# Shaping a nanobody against a YlbF family regulator

The target, a YlbF family regulator from Coprobacillaceae: MNEKIDNLVCAIKEDQRYINFIEASKLLEREDVHQLLIQYQTVLSKLNELKQFDQYIDNSKIRKELKDIKMQMASDDIIQNYYQCYHELNDLLAHVTHIVFNGISDSLDMTGINL

The starting nanobody: QVQLVESGGGLVQAGGSLRLSCAASGRGVNFEVMAWFRQAPGKEREFVAAVTYGGSTNYADSVKGRFTISRDNAKNTVFLQMNSLKPEDTAVYYCAATFFSEGGYDEGDFDYWGQGTQVTVSS

Predicted starting complex, target first:
Amino acid sequence: MNEKIDNLVCAIKEDQRYINFIEASKLLEREDVHQLLIQYQTVLSKLNELKQFDQYIDNSKIRKELKDIKMQMASDDIIQNYYQCYHELNDLLAHVTHIVFNGISDSLDMTGINL
Amino acid sequence: QVQLVESGGGLVQAGGSLRLSCAASGRGVNFEVMAWFRQAPGKEREFVAAVTYGGSTNYADSVKGRFTISRDNAKNTVFLQMNSLKPEDTAVYYCAATFFSEGGYDEGDFDYWGQGTQVTVSS
Repeated sequence: MNEKIDNLVCAIKEDQRYINFIEASKLLEREDVHQLLIQYQTVLSKLNELKQFDQYIDNSKIRKELKDIKMQMASDDIIQNYYQCYHELNDLLAHVTHIVFNGISDSLDMTGINL
Repeated sequence: QVQLVESGGGLVQAGGSLRLSCAASGRGVNFEVMAWFRQAPGKEREFVAAVTYGGSTNYADSVKGRFTISRDNAKNTVFLQMNSLKPEDTAVYYCAATFFSEGGYDEGDFDYWGQGTQVTVSS
């Protein structure tokens, strides 16, 4: 069992989608991209705190600031490539999970197990 | 750039059904959240339904059980199946999307919008 699991992990790590995600993650460390992501997280955290008290606090200025940052992120090739690679890797992992699940459930009595 | 184009609107009798489609085109259209909003004449735009990239859904109370949202990630398309339509459902329906989920379904949580498609439900 462990050898076969190790083989699956190795196959995933050799997949171009995994390799692309790792390379895209490294590119996020470029200082200008990193600072934009920090700004996004900071402003989003402030907005989420204010939403707890939305009926008492005007948050329109923070919402505009967040929208401007999101537009900058959406136009940044490094950030967009990262999210593209992230989604493609997640699709691979979801597909692997689906194959394993279907292979097991085809062989089992599914009475009393609802998947 | 990014374009969202709605289709499938029209005139239908009360109790009828319509299926709306919204196709996304352009760079980076793997949106984290895609949604439908609607705006009736003289009213504010309101949330209808949303679906995440992973398939999780959320619905406005007024449409639960009647409307079903779905998406095809390979085609970058979101659908809204509208059943048991009522005259109150008459509105312009807008497709909306965002790459960066803020955890809510307010109009301000979405960055990209389509032009809208008219749905008219006659009594």

The site is helical, and residues are numbered sequentially along each chain, not by an antibody scheme. The binder's CDR3 loop covers a largely hydrophobic patch around target M73, A74 and Y83, and meets the basic R63, K67 and K70. CDR1 and CDR2 reach target D77, Q84, H87 and D91.

Every structure here, and every verdict on whether a change strengthens or weakens binding, is computed rather than measured. Each design is built from and compared with the working design, the best so far.

## CDR2 and the core of CDR3

The first design is Y53F/F99Y/S101L/D109S. Binder Y53 lies against target H87 and hydrogen-bonds to D91, F99 rests on target A74, S101 grazes target Y40, and D109 forms salt bridges with target K51 and R63. The variant is predicted to behave as a compromised binder and is dropped. It cannot be placed reliably on the target, though removing both a hydroxyl and a charge may cost polar contacts.

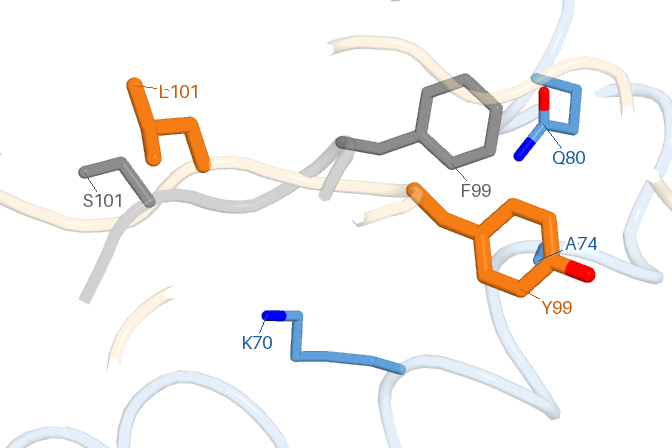
F99Y and S101L near target K70, A74 and Q80, with old side chains gray, new ones orange and target residues blue. Throughout, dashed lines are the polar contacts of just the one model drawn; a bond that most other predictions lack is treated as absent in the text.

Y53L/F100Y alters Y53 again, along with F100, which nestles among target Y40, K70, M73, A74, I79 and Y83. Bearing these changes, the binder is expected to bind less strongly. Its placement is uncertain, so contacts cannot say which change is responsible.

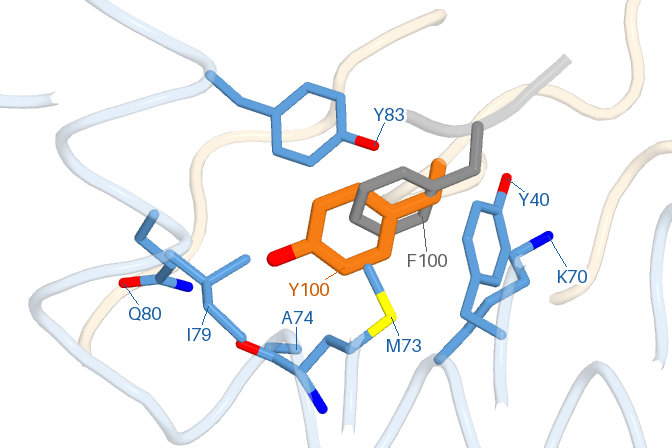
F100Y among target Y40, M73, I79 and Y83.

Y53K/F110D replaces the ring beside target H87 and a phenylalanine with no stable target contact. The modelled grip is far looser than before, and no dependable pose emerges. F110 may support the CDR3 loop, a job that aspartate would do poorly, but its effect cannot be separated from that of Y53K.

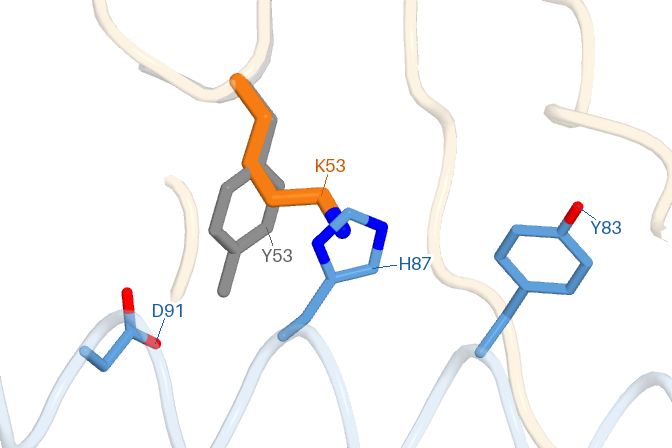
Y53K, laid onto the earlier pose, beside target Y83, H87 and D91.

## CDR1 and the flanks of CDR3

In V29F/F99Y, the old valine has no lasting contact and the old phenylalanine rests on target A74. If both changes are applied, binding is predicted to go up, and this becomes the working design. F29 now lies against target A74, Q80 and Y83, while Y99 keeps the A74 contact. The backbone of binder S101 gains a hydrogen bond to target Y40, and binder N30 loses one to target Q84. The larger side chain at 29 plausibly covers surface that valine cannot reach, though either change could contribute.

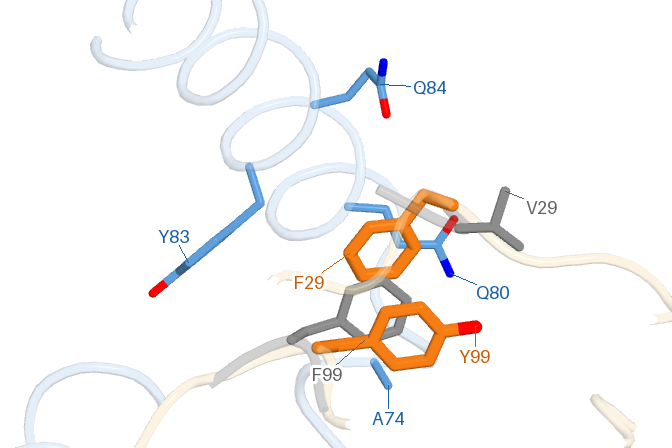
V29F and F99Y beside target A74, Q80 and Y83.

N30S/G108E changes two residues in light contact, N30 with target Q84 and H87, and G108 with target R63. When the pair is introduced, computed binding improves, and both are carried forward. S30 hydrogen-bonds to target Q84 through its side chain and backbone, and E108 settles against target R63. A short polar residue may fit better at 30, and an acid should complement the nearby arginine.

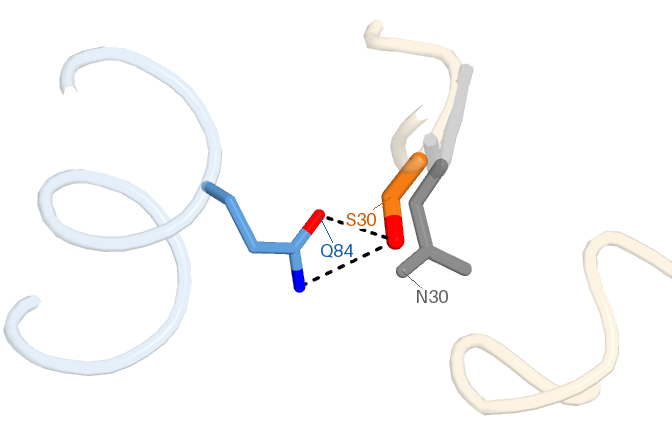
N30S beside target Q84.

F29A/D109F removes the ring on target A74, Q80 and Y83 and replaces an aspartate that now only brushes target K51, R63 and K70. The variant is modelled as a weaker binder. A29 makes no stable contact, the F109 backbone bonds to target K70, and the binder shifts. Its R27 pairs with target D77 and its S30 and E32 bond to target H87, but the bonds from S30 to target Q84 and F100 to target K70 disappear. The ring at 29 may help hold the earlier position.

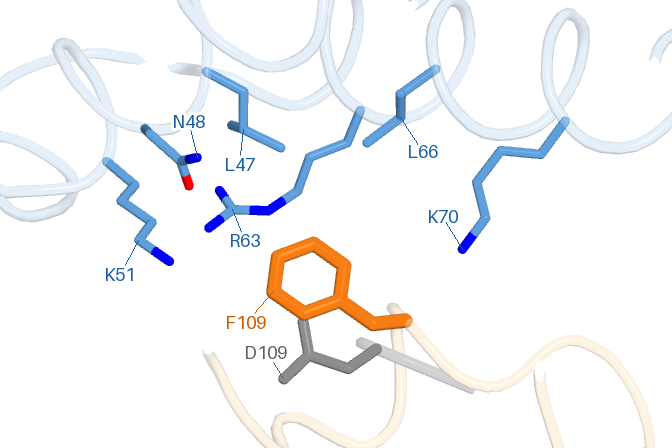
D109F near target K51, R63 and K70.

## Around target H87 and K70

Y53Q/Y99I exchanges two tyrosines, one lying on target H87 and D91, the other on target A74. With these changes, the binder is predicted to bind much less strongly. Q53 touches and hydrogen-bonds to target H87 but leaves D91, I99 only skims target A74 and Y83, and S30 loses its bonds to target Q84. Broad rings probably cover these surfaces better.

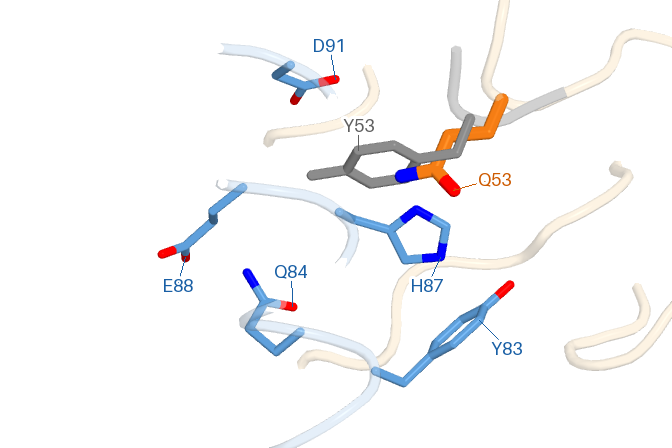
Y53Q near target Q84, H87 and D91.

F29S/Y53R puts polar side chains in place of the rings on target A74, Q80 and Y83 and on target H87 and D91. The computed grip is much looser than before, with no trustworthy pose. Arginine could in principle pair with target D91, but any such attraction apparently fails to offset the loss of both rings.

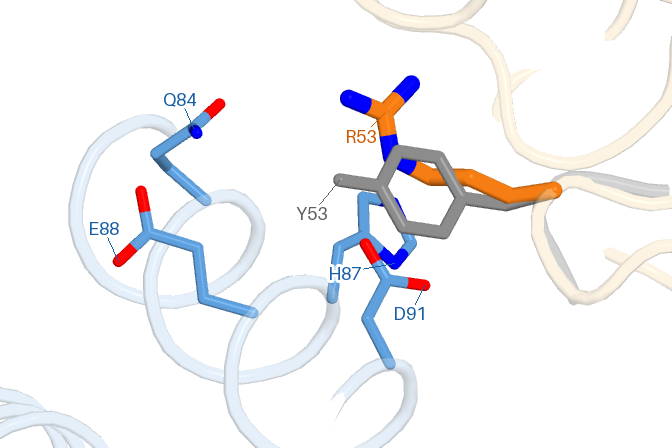
Y53R near target H87, E88 and D91.

Y53N/E102W changes the same tyrosine together with E102, which lies along target L44 and L66 and forms a salt bridge with K70. If this pair is applied, binding is expected to go down sharply. The binder's position is unresolved. Tryptophan cannot keep the salt bridge and may be too bulky here, while asparagine offers less surface than tyrosine.

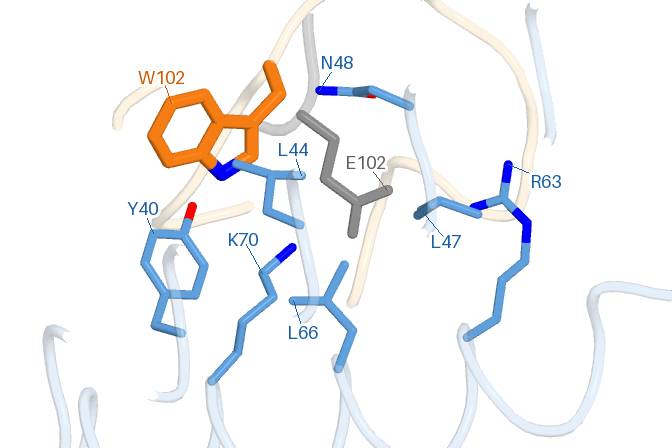
E102W, laid onto the earlier pose, near target L44, L66 and K70.

F29T/E102P replaces that glutamate and the ring on target A74, Q80 and Y83. When these enter the working design, predicted binding declines steeply. Neither new residue holds a contact, and the binder shifts, trading the same bonds as with F29A/D109F. Both designs shrink position 29, which again suggests an anchoring role, and proline may also distort CDR3.

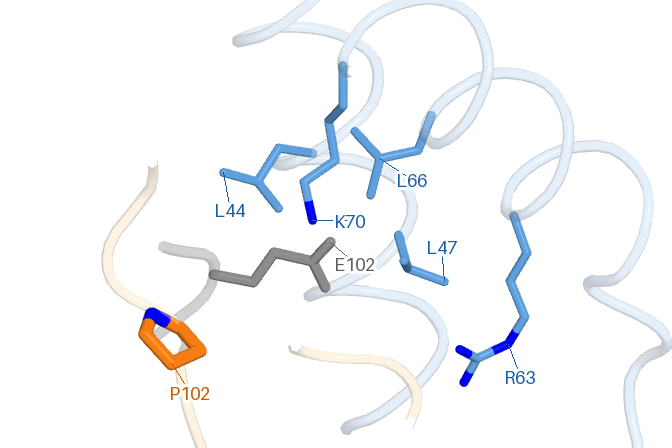
E102P near target L44, L66 and K70.

## The hydrophobic patch and its rim

Y53F/F100M takes the hydroxyl from the ring on target H87 and D91, and replaces the ring among target K70, M73, A74, I79 and Y83. The variant is predicted to be a severely compromised binder. F53 retains only target H87, while M100 reaches target Y40 but gives up A74 and I79. Binder Y99 gains contacts with target Q80 and the backbone of K70 and A74, yet binder F29 loses its packing. Flexible methionine may organize this cluster less well than a ring does.

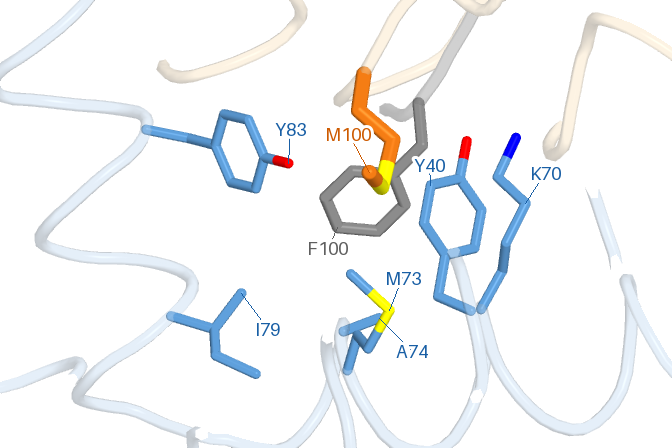
F100M among target Y40, K70, M73 and Y83.

S30D/Y99P alters the serine bonded to target Q84 and the tyrosine on target A74. Carrying both, the binder is expected to bind far less strongly. D30 bonds to target H87 instead, and P99 scarcely reaches target A74. Binder E102 gains packing against target K70, but F29 leaves target Y83. The missing Q84 bonds and a proline-constrained loop could both matter.

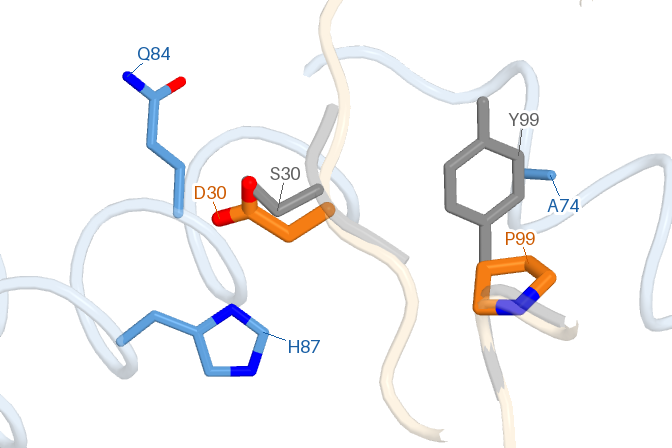
S30D and Y99P near target A74, Q84 and H87.

F29Y/T98V/F100Y/Y105L adds hydroxyls to the two rings that meet target A74 and Y83. It also replaces T98, which hydrogen-bonds to target K70, and Y105, which has no stable contact. The predicted grip is tighter than before, and all four changes join the working design.

Y29 hydrogen-bonds to target D77 and lies against Q80 and N81. Y100 keeps the old ring's contacts and adds hydrogen bonds to target Q80 and the M73 backbone. V98 only grazes target K70, and L105 stays free of the target. Binder Y99 also gains target Q80, and E102 bonds to target Y40. Tyrosine probably suits these sites by reaching polar partners while keeping an aromatic face. No single change can take the credit, and F100Y also appeared in a weaker design, alongside Y53L.

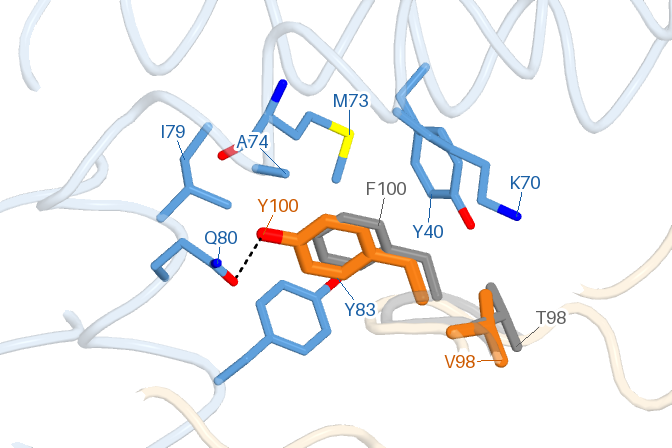
F100Y and T98V near target K70, M73, Q80 and Y83.

V98I/F110G changes residues that lightly touch target K70 and K67, respectively. If both are made, modelled binding goes down a long way. No reliable pose is available to explain it. As with F110D, removing the ring may deprive CDR3 of internal support.

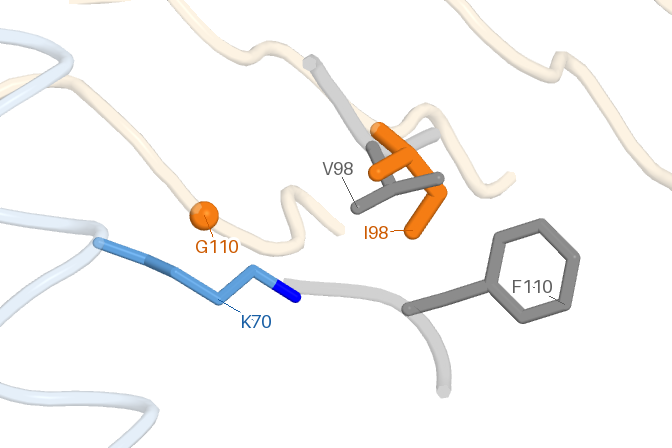
V98I and F110G, laid onto the earlier pose, near target K70.

## Around target D77 and Q80

Y29E/Y99S replaces the tyrosine on target D77, Q80 and N81 and the one on target A74 and Q80. When they are introduced, computed binding declines greatly. E29 merely brushes target A74 and Q80, and S99 holds no contact. Binder S30 loses its backbone bond to target Q84, and Y100 loses target A74 and its bond to M73. The smaller residues likely leave their neighbors unsupported, and target D77 may repel glutamate.

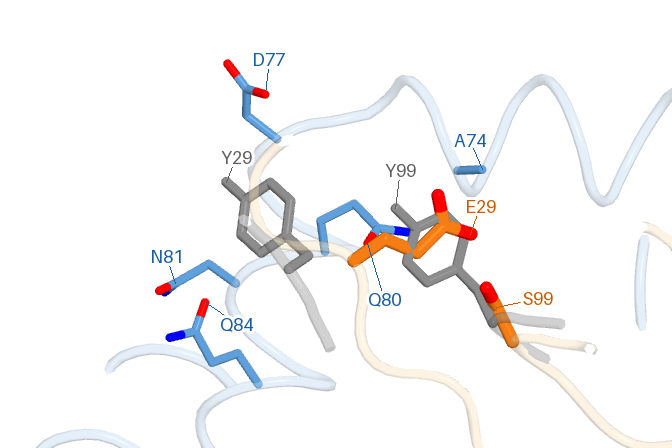
Y29E and Y99S near target A74, D77 and Q80.

R27Y/Y100R changes the arginine paired with target D77 and the tyrosine in the hydrophobic patch. This variant is expected to behave as a much poorer binder. Y27 finds no stable partner. R100 keeps the backbone bond to target K70 and bonds to Y40 and Y83, but leaves M73, A74, I79 and Q80. A lost salt bridge and a charge on nonpolar surface are both plausible costs.

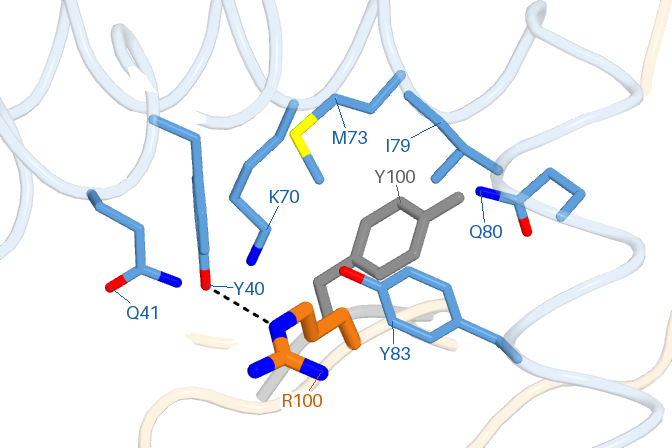
Y100R among target Y40, K70, M73 and Y83.

Y29V/Y99H returns to the two tyrosines lying against target Q80. Bearing this pair, the binder is predicted to hold the target far less strongly. V29 makes no lasting contact, and H99 keeps only target A74. Binder S30 again loses its backbone bond to target Q84, and Y100 loses target I79 and its bond to M73. The three tyrosines seem to work as a unit.

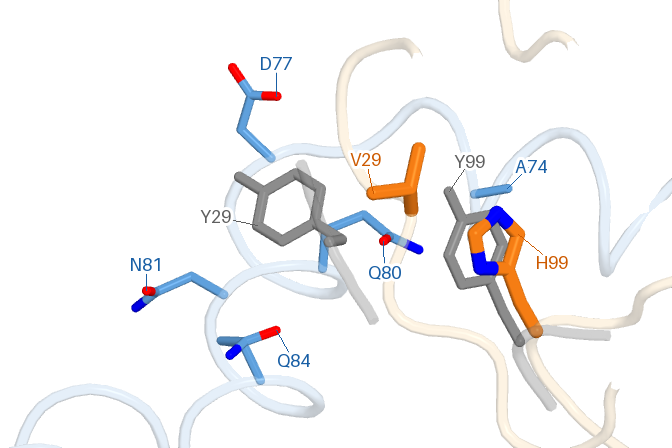
Y29V and Y99H near target A74, D77, Q80 and N81.

Y53K/Y100L replaces the tyrosine on target H87 and D91 and the one in the hydrophobic patch. The modelled grip is far looser than before. K53 does not engage the target, and L100 retains target K70, M73 and Y83 but not A74, I79 or Q80. Binder Y29 trades target D77 and N81 for A74, and S30 loses its backbone bond to target Q84. Leucine is hydrophobic but probably lacks the reach this patch needs.

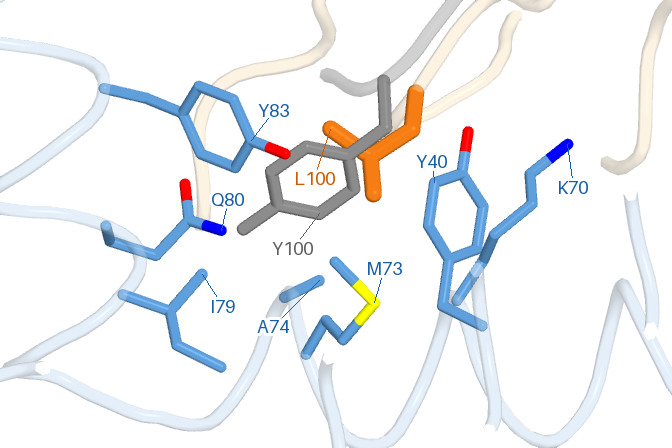
Y100L among target K70, M73, I79 and Y83.

## The whole interface

The best design overall is V29Y/N30S/T98V/F99Y/F100Y/Y105L/G108E. It is predicted to bind far better than the starting nanobody, and its interface is modelled with confidence.

Its sequence: QVQLVESGGGLVQAGGSLRLSCAASGRGYSFEVMAWFRQAPGKEREFVAAVTYGGSTNYADSVKGRFTISRDNAKNTVFLQMNSLKPEDTAVYYCAAVYYSEGGLDEEDFDYWGQGTQVTVSS

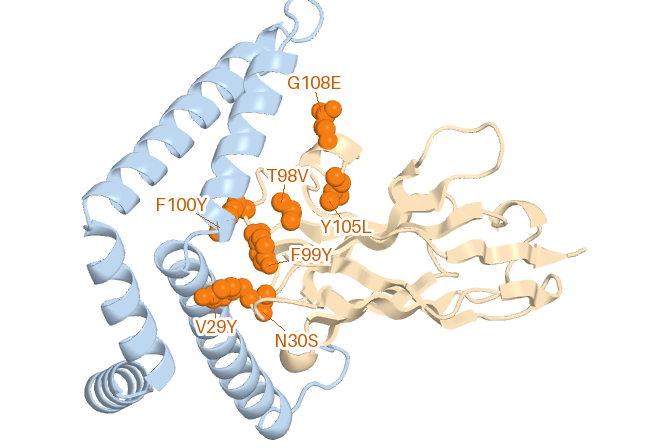
The final complex, with the target pale blue, the binder pale orange and side chains that differ from the start as orange spheres.

The predictions favor an aromatic core with polar edges. Binder Y100 covers target M73, A74, I79 and Y83 and bonds to Q80, supported by Y99 on target A74 and Q80 and by Y29 reaching target D77. Around this core, they favor arginine at 27 for target D77, a small polar residue at 30 for target Q84, and tyrosine at 53 for target H87 and D91. Acids at binder 102, 108 and 111 complement target R63, K67 and K70.

The predictions disfavor non-aromatic residues at 29 and 100, smaller residues at 99, proline at 99 or 102, and replacement of binder Y53, E102 or F110, even though F110 hardly meets the target. Because every design combines changes, these preferences are best supported where they recur with different partners.